Designing an antibody Fv against translation initiation factor 5A

The target is translation initiation factor 5A from Hyperthermus butylicus.

Target sequence: MSVTYATLGELKVGSYIVIDGEPCRIVEMSKAKTGKHGSAKAHVVAVCLFSGNKKTLTAPVDARVEVPIIDKRIGQVIADMGDMVQIMDMETYETFEVEKPKDEDLKSKLQPGVEVEYWVVMGRYMITRVRGAPKS

Starting Fv, numbered sequentially along each chain: VH: QVQLVQSGAEVKKPGASVKVSCKASGYTFTESLLNWVRQAPGQGLEWMGWIYPGDGKTNYAQKVQGRVTMTADTSTSTAYMDLRSLRSDDTAVYYCARLFVSSRGSALDVWGQGTTVTVSS VL: DIVMTQTPLSLSVTPGQPASISCKSSQSLLSRHGNTELYWYLQKPGQPPQLLIYKVSNRASGVPDRFSGSGSGTDFTLKISRVEAEDVGIYYCMQNLGKPYTFGQGTKVEIK

The two are predicted to dock like this:
Amino acid sequence: MSVTYATLGELKVGSYIVIDGEPCRIVEMSKAKTGKHGSAKAHVVAVCLFSGNKKTLTAPVDARVEVPIIDKRIGQVIADMGDMVQIMDMETYETFEVEKPKDEDLKSKLQPGVEVEYWVVMGRYMITRVRGAPKS
Amino acid sequence: QVQLVQSGAEVKKPGASVKVSCKASGYTFTESLLNWVRQAPGQGLEWMGWIYPGDGKTNYAQKVQGRVTMTADTSTSTAYMDLRSLRSDDTAVYYCARLFVSSRGSALDVWGQGTTVTVSS
Amino acid sequence: DIVMTQTPLSLSVTPGQPASISCKSSQSLLSRHGNTELYWYLQKPGQPPQLLIYKVSNRASGVPDRFSGSGSGTDFTLKISRVEAEDVGIYYCMQNLGKPYTFGQGTKVEIK
């Protein structure tokens, strides 16, 4: 299961939302009534996790929206491949390639043996944190 | 120049145990899964399990679960496969093989020369 | 267990002619990471197995370009465009998507 559901009004700045099939993080949100009798709409600005694109959504606060499920996992960097790294999941011992993060401080810490936190979001991967230096 | 060098041939009786060694060189022993695969005479390849020398985690094939112990000595870069309660159908060549992860994928890319174990009464 | 089925089990080839080996898996070999975990090995007479092809279609280091792999899902093929004397041996397909890792029965390739 890659998404769950919420009403738009349940979300806030820092919440995650799917817009146009992309997982995004809400960075701005406002609500406004559109009539005298409690009809309300929310205006959302979000930044997409993988593309970095800014997206907007305006919909009723009771609109049903998709919320991405974020699976937070631990991996070990196995190889540096230039723009990508290979990591091994420390629970399953499966290996795969992940793009290096754009954050230069995080990127500079990635070397074989380093332990990382990575996220699985709607079938895609991102490294979010270095957890520690190589053991031995 | 990655190498896996295994211990010599063994002849055992049913009910005995055998311990096969696999010494690794030319790579960082603790960073790759080390697999054991056997091949009975005239037969295909059968995976027995792996060990991750970095933390000692193992995974065994169901067929040998309970009779096998895989260990690793990081100070000597040597893996061991101990098979107990031997039966005649354990007669095989036993291989160690590295599961190497690189830009080319994850595969059993380097194999030891094999260790012949004969179990006969 | 994922069953790997190779056909043919034996192949006798005139030098310079093509050869083709089929491997079928009992379930899809596509991982949740988007990789298809299908590998080919050659075991030459008296030698341990050696890696030929990883992840369906990628040649291992030092493998001549007359070897090619293809396929998806459950159906895979190894082709040798022009068989040479050094190509004799037993070819195995293998999966490492699921545990236990499993091999096909092997295809013996001989020169006639």

Every structure here is computed, and every binding outcome is inferred from those models rather than measured.

What happens with heavy A107->D/heavy L108->E/light N96->S, at three CDR3 positions that have no stable contact with the target? Predicted affinity rises over the starting design, and this variant becomes the reference. The new residues form no stable contacts either, but the pose shifts: heavy F100 gains a backbone hydrogen bond to target Q86, and heavy S102 meets target M81. The benefit may come through loop shape, though no single mutation can be credited.

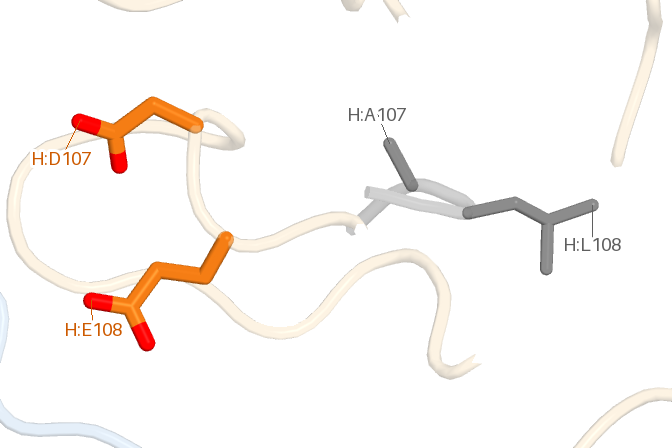
Heavy A107->D/L108->E is shown with old side chains gray and new ones orange, while target residues, blue in close-ups, are too distant to draw. Throughout, dashed lines are the polar contacts of just the one model drawn; some don't hold up in repeat predictions, and the text doesn't count them.

Heavy Y52 hydrogen-bonds to target Q76 and rests against M88, M90 and Y93, so what does heavy Y52->F do? Computed binding is about unchanged, and the reference stays. Phenylalanine loses the hydrogen bond but keeps all three packing partners, suggesting that the ring does most of the work here.

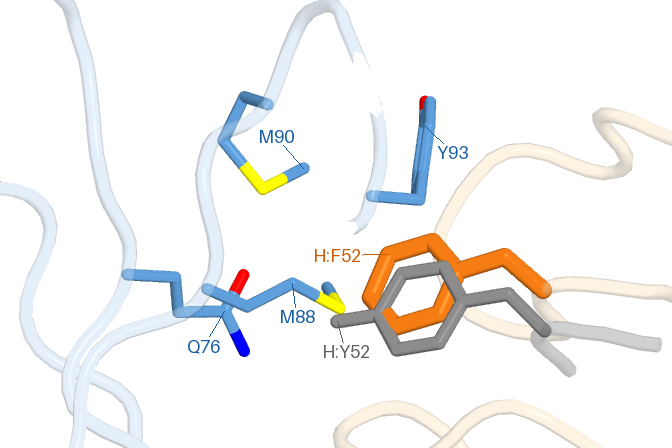
Heavy Y52->F is shown with target Q76, M88, M90 and Y93.

What about heavy Y52->F/V101->S/S103->T, where heavy V101 grazes target I78 and Q86, and heavy S103 grazes target A79 and M81? The variant scores level with the reference and is not kept. The ring still meets target M88 and Y93, while serine and threonine only brush the surface, probably too lightly to matter.

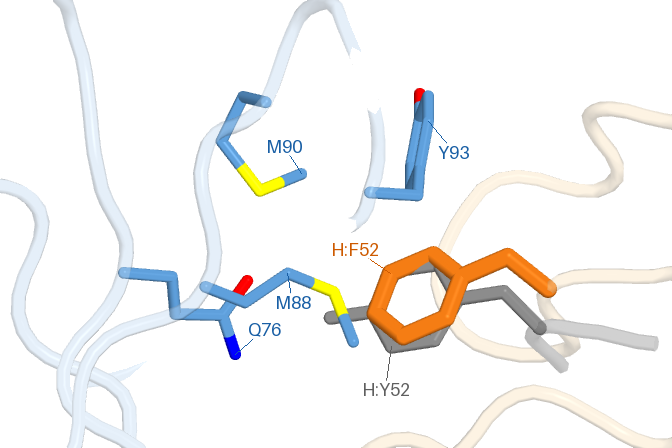
Heavy Y52->F, from the combined variant, appears with target Q76, M88, M90 and Y93.

Heavy D55 touches target Y93 and hydrogen-bonds to it. How does heavy D55->N fare? Predicted affinity holds steady, so aspartate stays. Asparagine preserves the hydrogen bond, which suggests that a polar partner is enough without the negative charge.

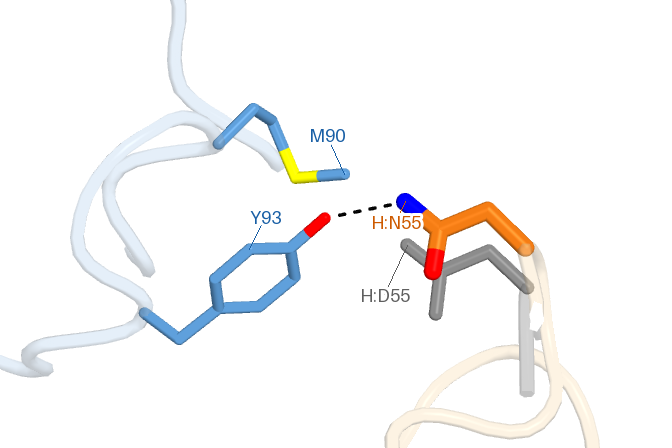
Heavy D55->N is shown beside target M90 and Y93.

What follows from heavy R104->H, at a CDR-H3 position lying against target M81? The predicted effect is probably negative, and the reference stands. Histidine keeps that contact and hydrogen-bonds to the backbone of target M81 and G82. However, heavy S102 loses its contact with target M81 and its backbone hydrogen bond to Q86, which may outweigh the gain.

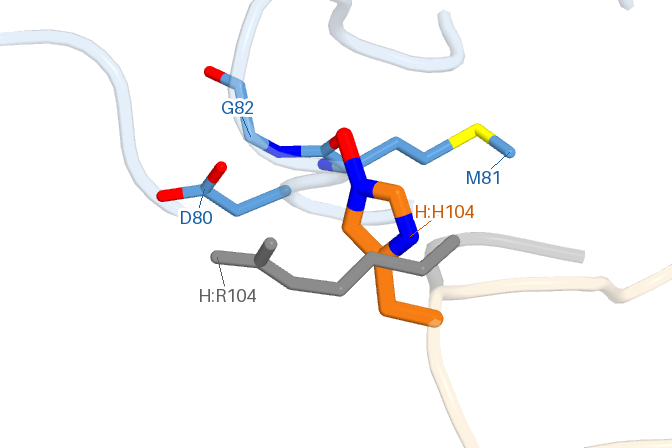
Heavy R104->H is shown with target D80, M81 and G82.

How does heavy Y52->M compare, replacing the CDR-H2 tyrosine that contacts target Q76, M88, M90 and Y93? Predicted affinity falls sharply, and the mutation is dropped. No reliable pose emerges, so the new contacts are unknown. Since phenylalanine is tolerated in this reference, a flexible chain seems a poor substitute for a flat aromatic ring.

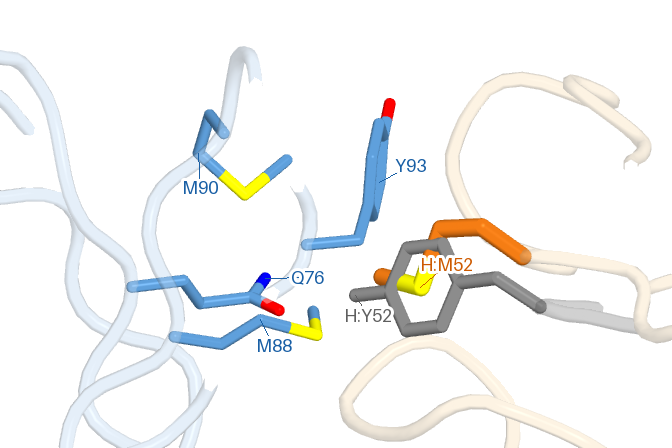
Heavy Y52->M is shown with target Q76, M88, M90 and Y93.

What does heavy V101->S do alone, given valine's glancing contacts with target I78 and Q86? Computed binding hardly moves, and valine stays. Serine just reaches target Q86, and neighboring contacts are both gained and lost. Valine's hydrophobic side chain apparently contributes little.

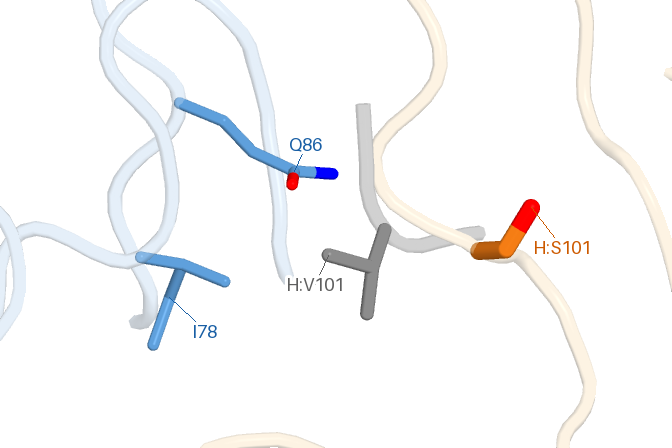
Heavy V101->S appears beside target I78 and Q86.

Heavy E31 in CDR-H1 lies against target G113. What is the effect of heavy E31->M? Predicted affinity increases, making this variant the reference. Methionine touches target P112 as well as G113, although heavy F100 and S102 lose their backbone hydrogen bonds to target Q86. A nonpolar side chain plausibly suits this proline and glycine patch better than a carboxylate, which is costly to remove from water.

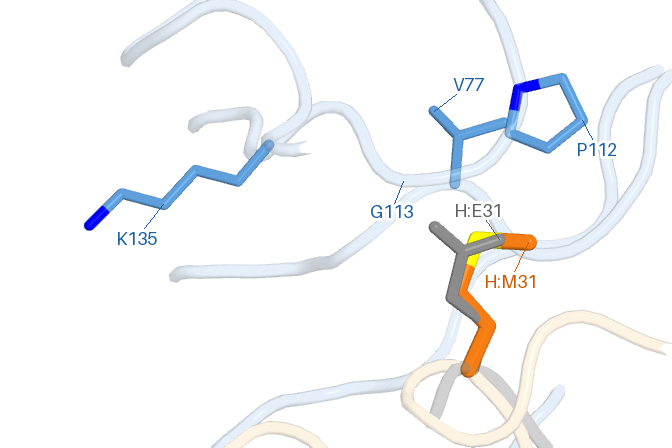
Heavy E31->M is shown with target V77, P112, G113 and K135.

Light H33 in CDR-L1 sits against target F96 and Y125 and hydrogen-bonds to the latter. How does light H33->V fare? It scores below the reference and is set aside. Valine touches both rings without the hydrogen bond, while the heavy chain loses some packing with target P112, M88 and Y93. The short, branched side chain may fit only at the expense of contacts elsewhere.

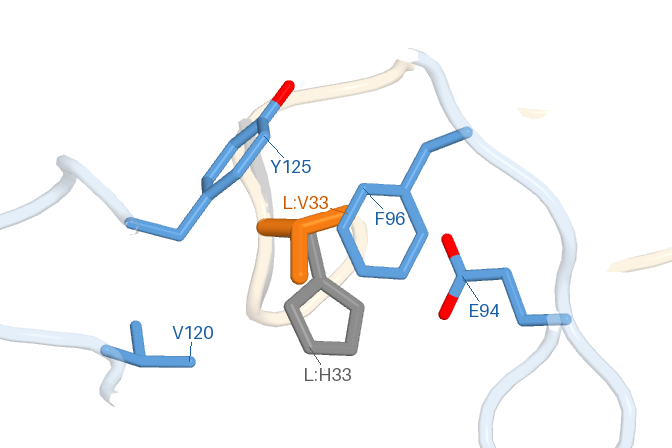
Light H33->V is shown with target E94, F96, V120 and Y125.

What comes of light E37->Y, at a CDR-L1 position with no lasting target contact? Computed binding goes down steeply, so glutamate stays. Tyrosine only skims target E94 and T95. Although CDR-H3 gains contacts, heavy L33 loses its packing with target M88, as does heavy D55 with target Y93. The bulky ring may disturb the loops, but the contacts do not explain so large a drop.

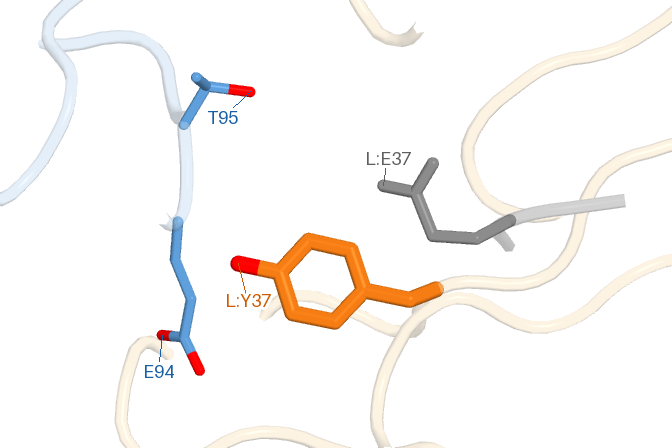
Light E37->Y appears near target E94 and T95.

What if light H33->L replaces the histidine that contacts target F96 and Y125? Predicted affinity is essentially unchanged, and histidine is retained. Leucine meets both rings without the hydrogen bond, and heavy S103 gains hydrogen bonds to target E97. Since valine also lacks the bond to target Y125, leucine's longer reach or different branching may account for their different outcomes.

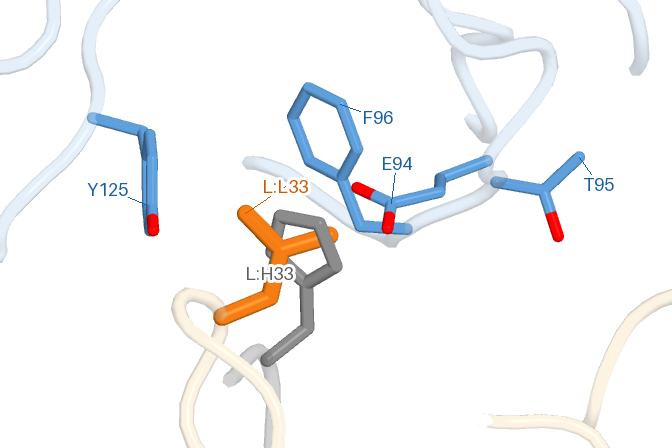
Light H33->L is shown with target E94, T95, F96 and Y125.

Light K99 in CDR-L3 makes only faint contact with target T92. What does light K99->T do? The predicted effect is slightly positive, and the variant becomes the reference. Threonine has no persistent target contact, so the contacts leave this small gain unexplained.

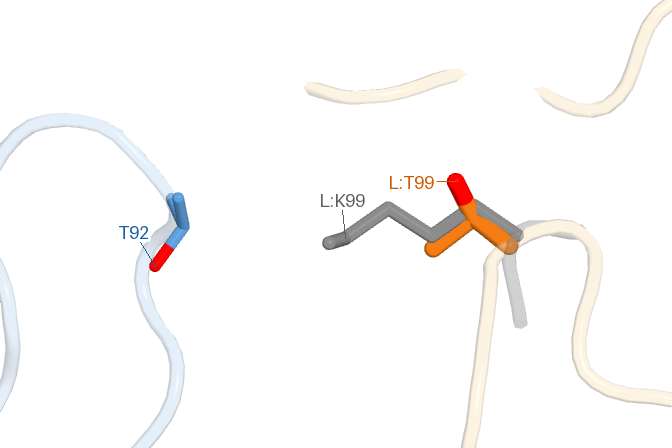
Light K99->T is shown near target T92.

How does heavy Y52->F fare in this reference, where tyrosine still hydrogen-bonds to target Q76 and contacts M88, M90 and Y93? Predicted affinity decreases, and tyrosine stays. Phenylalanine again keeps the packing and loses the hydrogen bond, and new bonds elsewhere to target E97 and S136 do not compensate. The hydroxyl's value seems to depend on the surrounding sequence, since the same mutation is neutral before heavy E31->M and light K99->T are added.

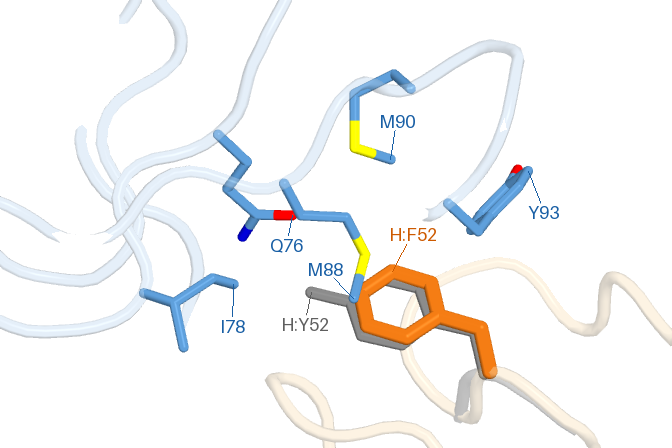
Heavy Y52->F is shown with target Q76, I78, M88, M90 and Y93.

Heavy K57 touches target Y93, heavy S102 touches target M81, and light H33 now hydrogen-bonds to target E94 and Y125 while lying against F96 and Y125. What results from heavy K57->L/heavy S102->K/light H33->L? The variant scores far below the reference and is discarded, with no dependable pose from which to read contacts. Light H33->L alone is neutral in an earlier reference, which casts suspicion on the heavy mutations or the combination, but the cause is not isolated.

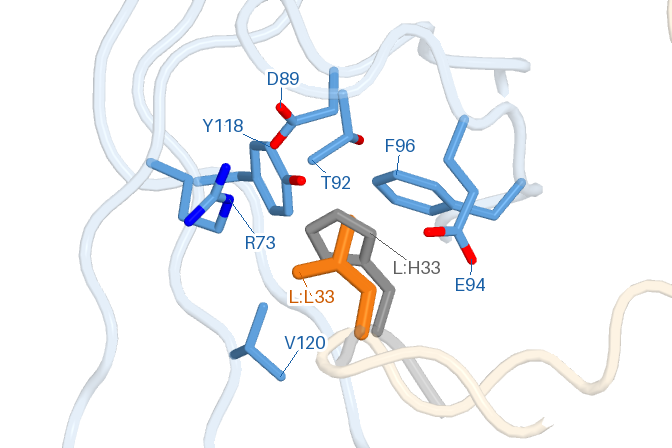
Light H33->L is shown with nearby target residues, including E94, F96, Y118 and V120.

The best design carries heavy E31->M/A107->D/L108->E and light N96->S/K99->T. Its predicted affinity is far above that of the starting design, and its interface is modelled with moderate confidence.

Final Fv: VH: QVQLVQSGAEVKKPGASVKVSCKASGYTFTMSLLNWVRQAPGQGLEWMGWIYPGDGKTNYAQKVQGRVTMTADTSTSTAYMDLRSLRSDDTAVYYCARLFVSSRGSDEDVWGQGTTVTVSS VL: DIVMTQTPLSLSVTPGQPASISCKSSQSLLSRHGNTELYWYLQKPGQPPQLLIYKVSNRASGVPDRFSGSGSGTDFTLKISRVEAEDVGIYYCMQSLGTPYTFGQGTKVEIK

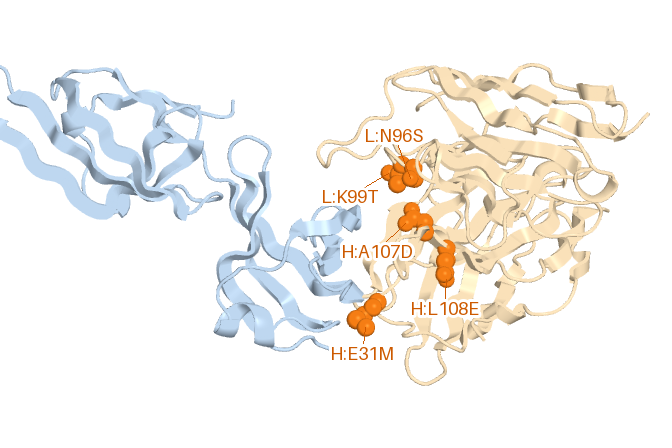
The final complex has the target in pale blue, the binder in pale orange and the mutated side chains as orange spheres.

The predictions favor a binder that surrounds target Y93 with heavy L33, W50, Y52, D55 and K57. Heavy position 52 calls for an aromatic ring against target M88, M90 and Y93, preferably tyrosine to reach Q76, while heavy position 55 accepts aspartate or asparagine as a hydrogen-bond partner. At target F96 and Y125, light position 33 does well with histidine or leucine, beside a backbone hydrogen bond from light R32. Near target P112, heavy position 31 prefers methionine to glutamate.

Away from direct contact, the predictions favor heavy D107, heavy E108 and light S96 as a set and, slightly, light T99. They disfavor methionine at heavy 52, valine at light 33, tyrosine at light 37, the combination heavy K57->L/heavy S102->K/light H33->L, and probably histidine at heavy 104.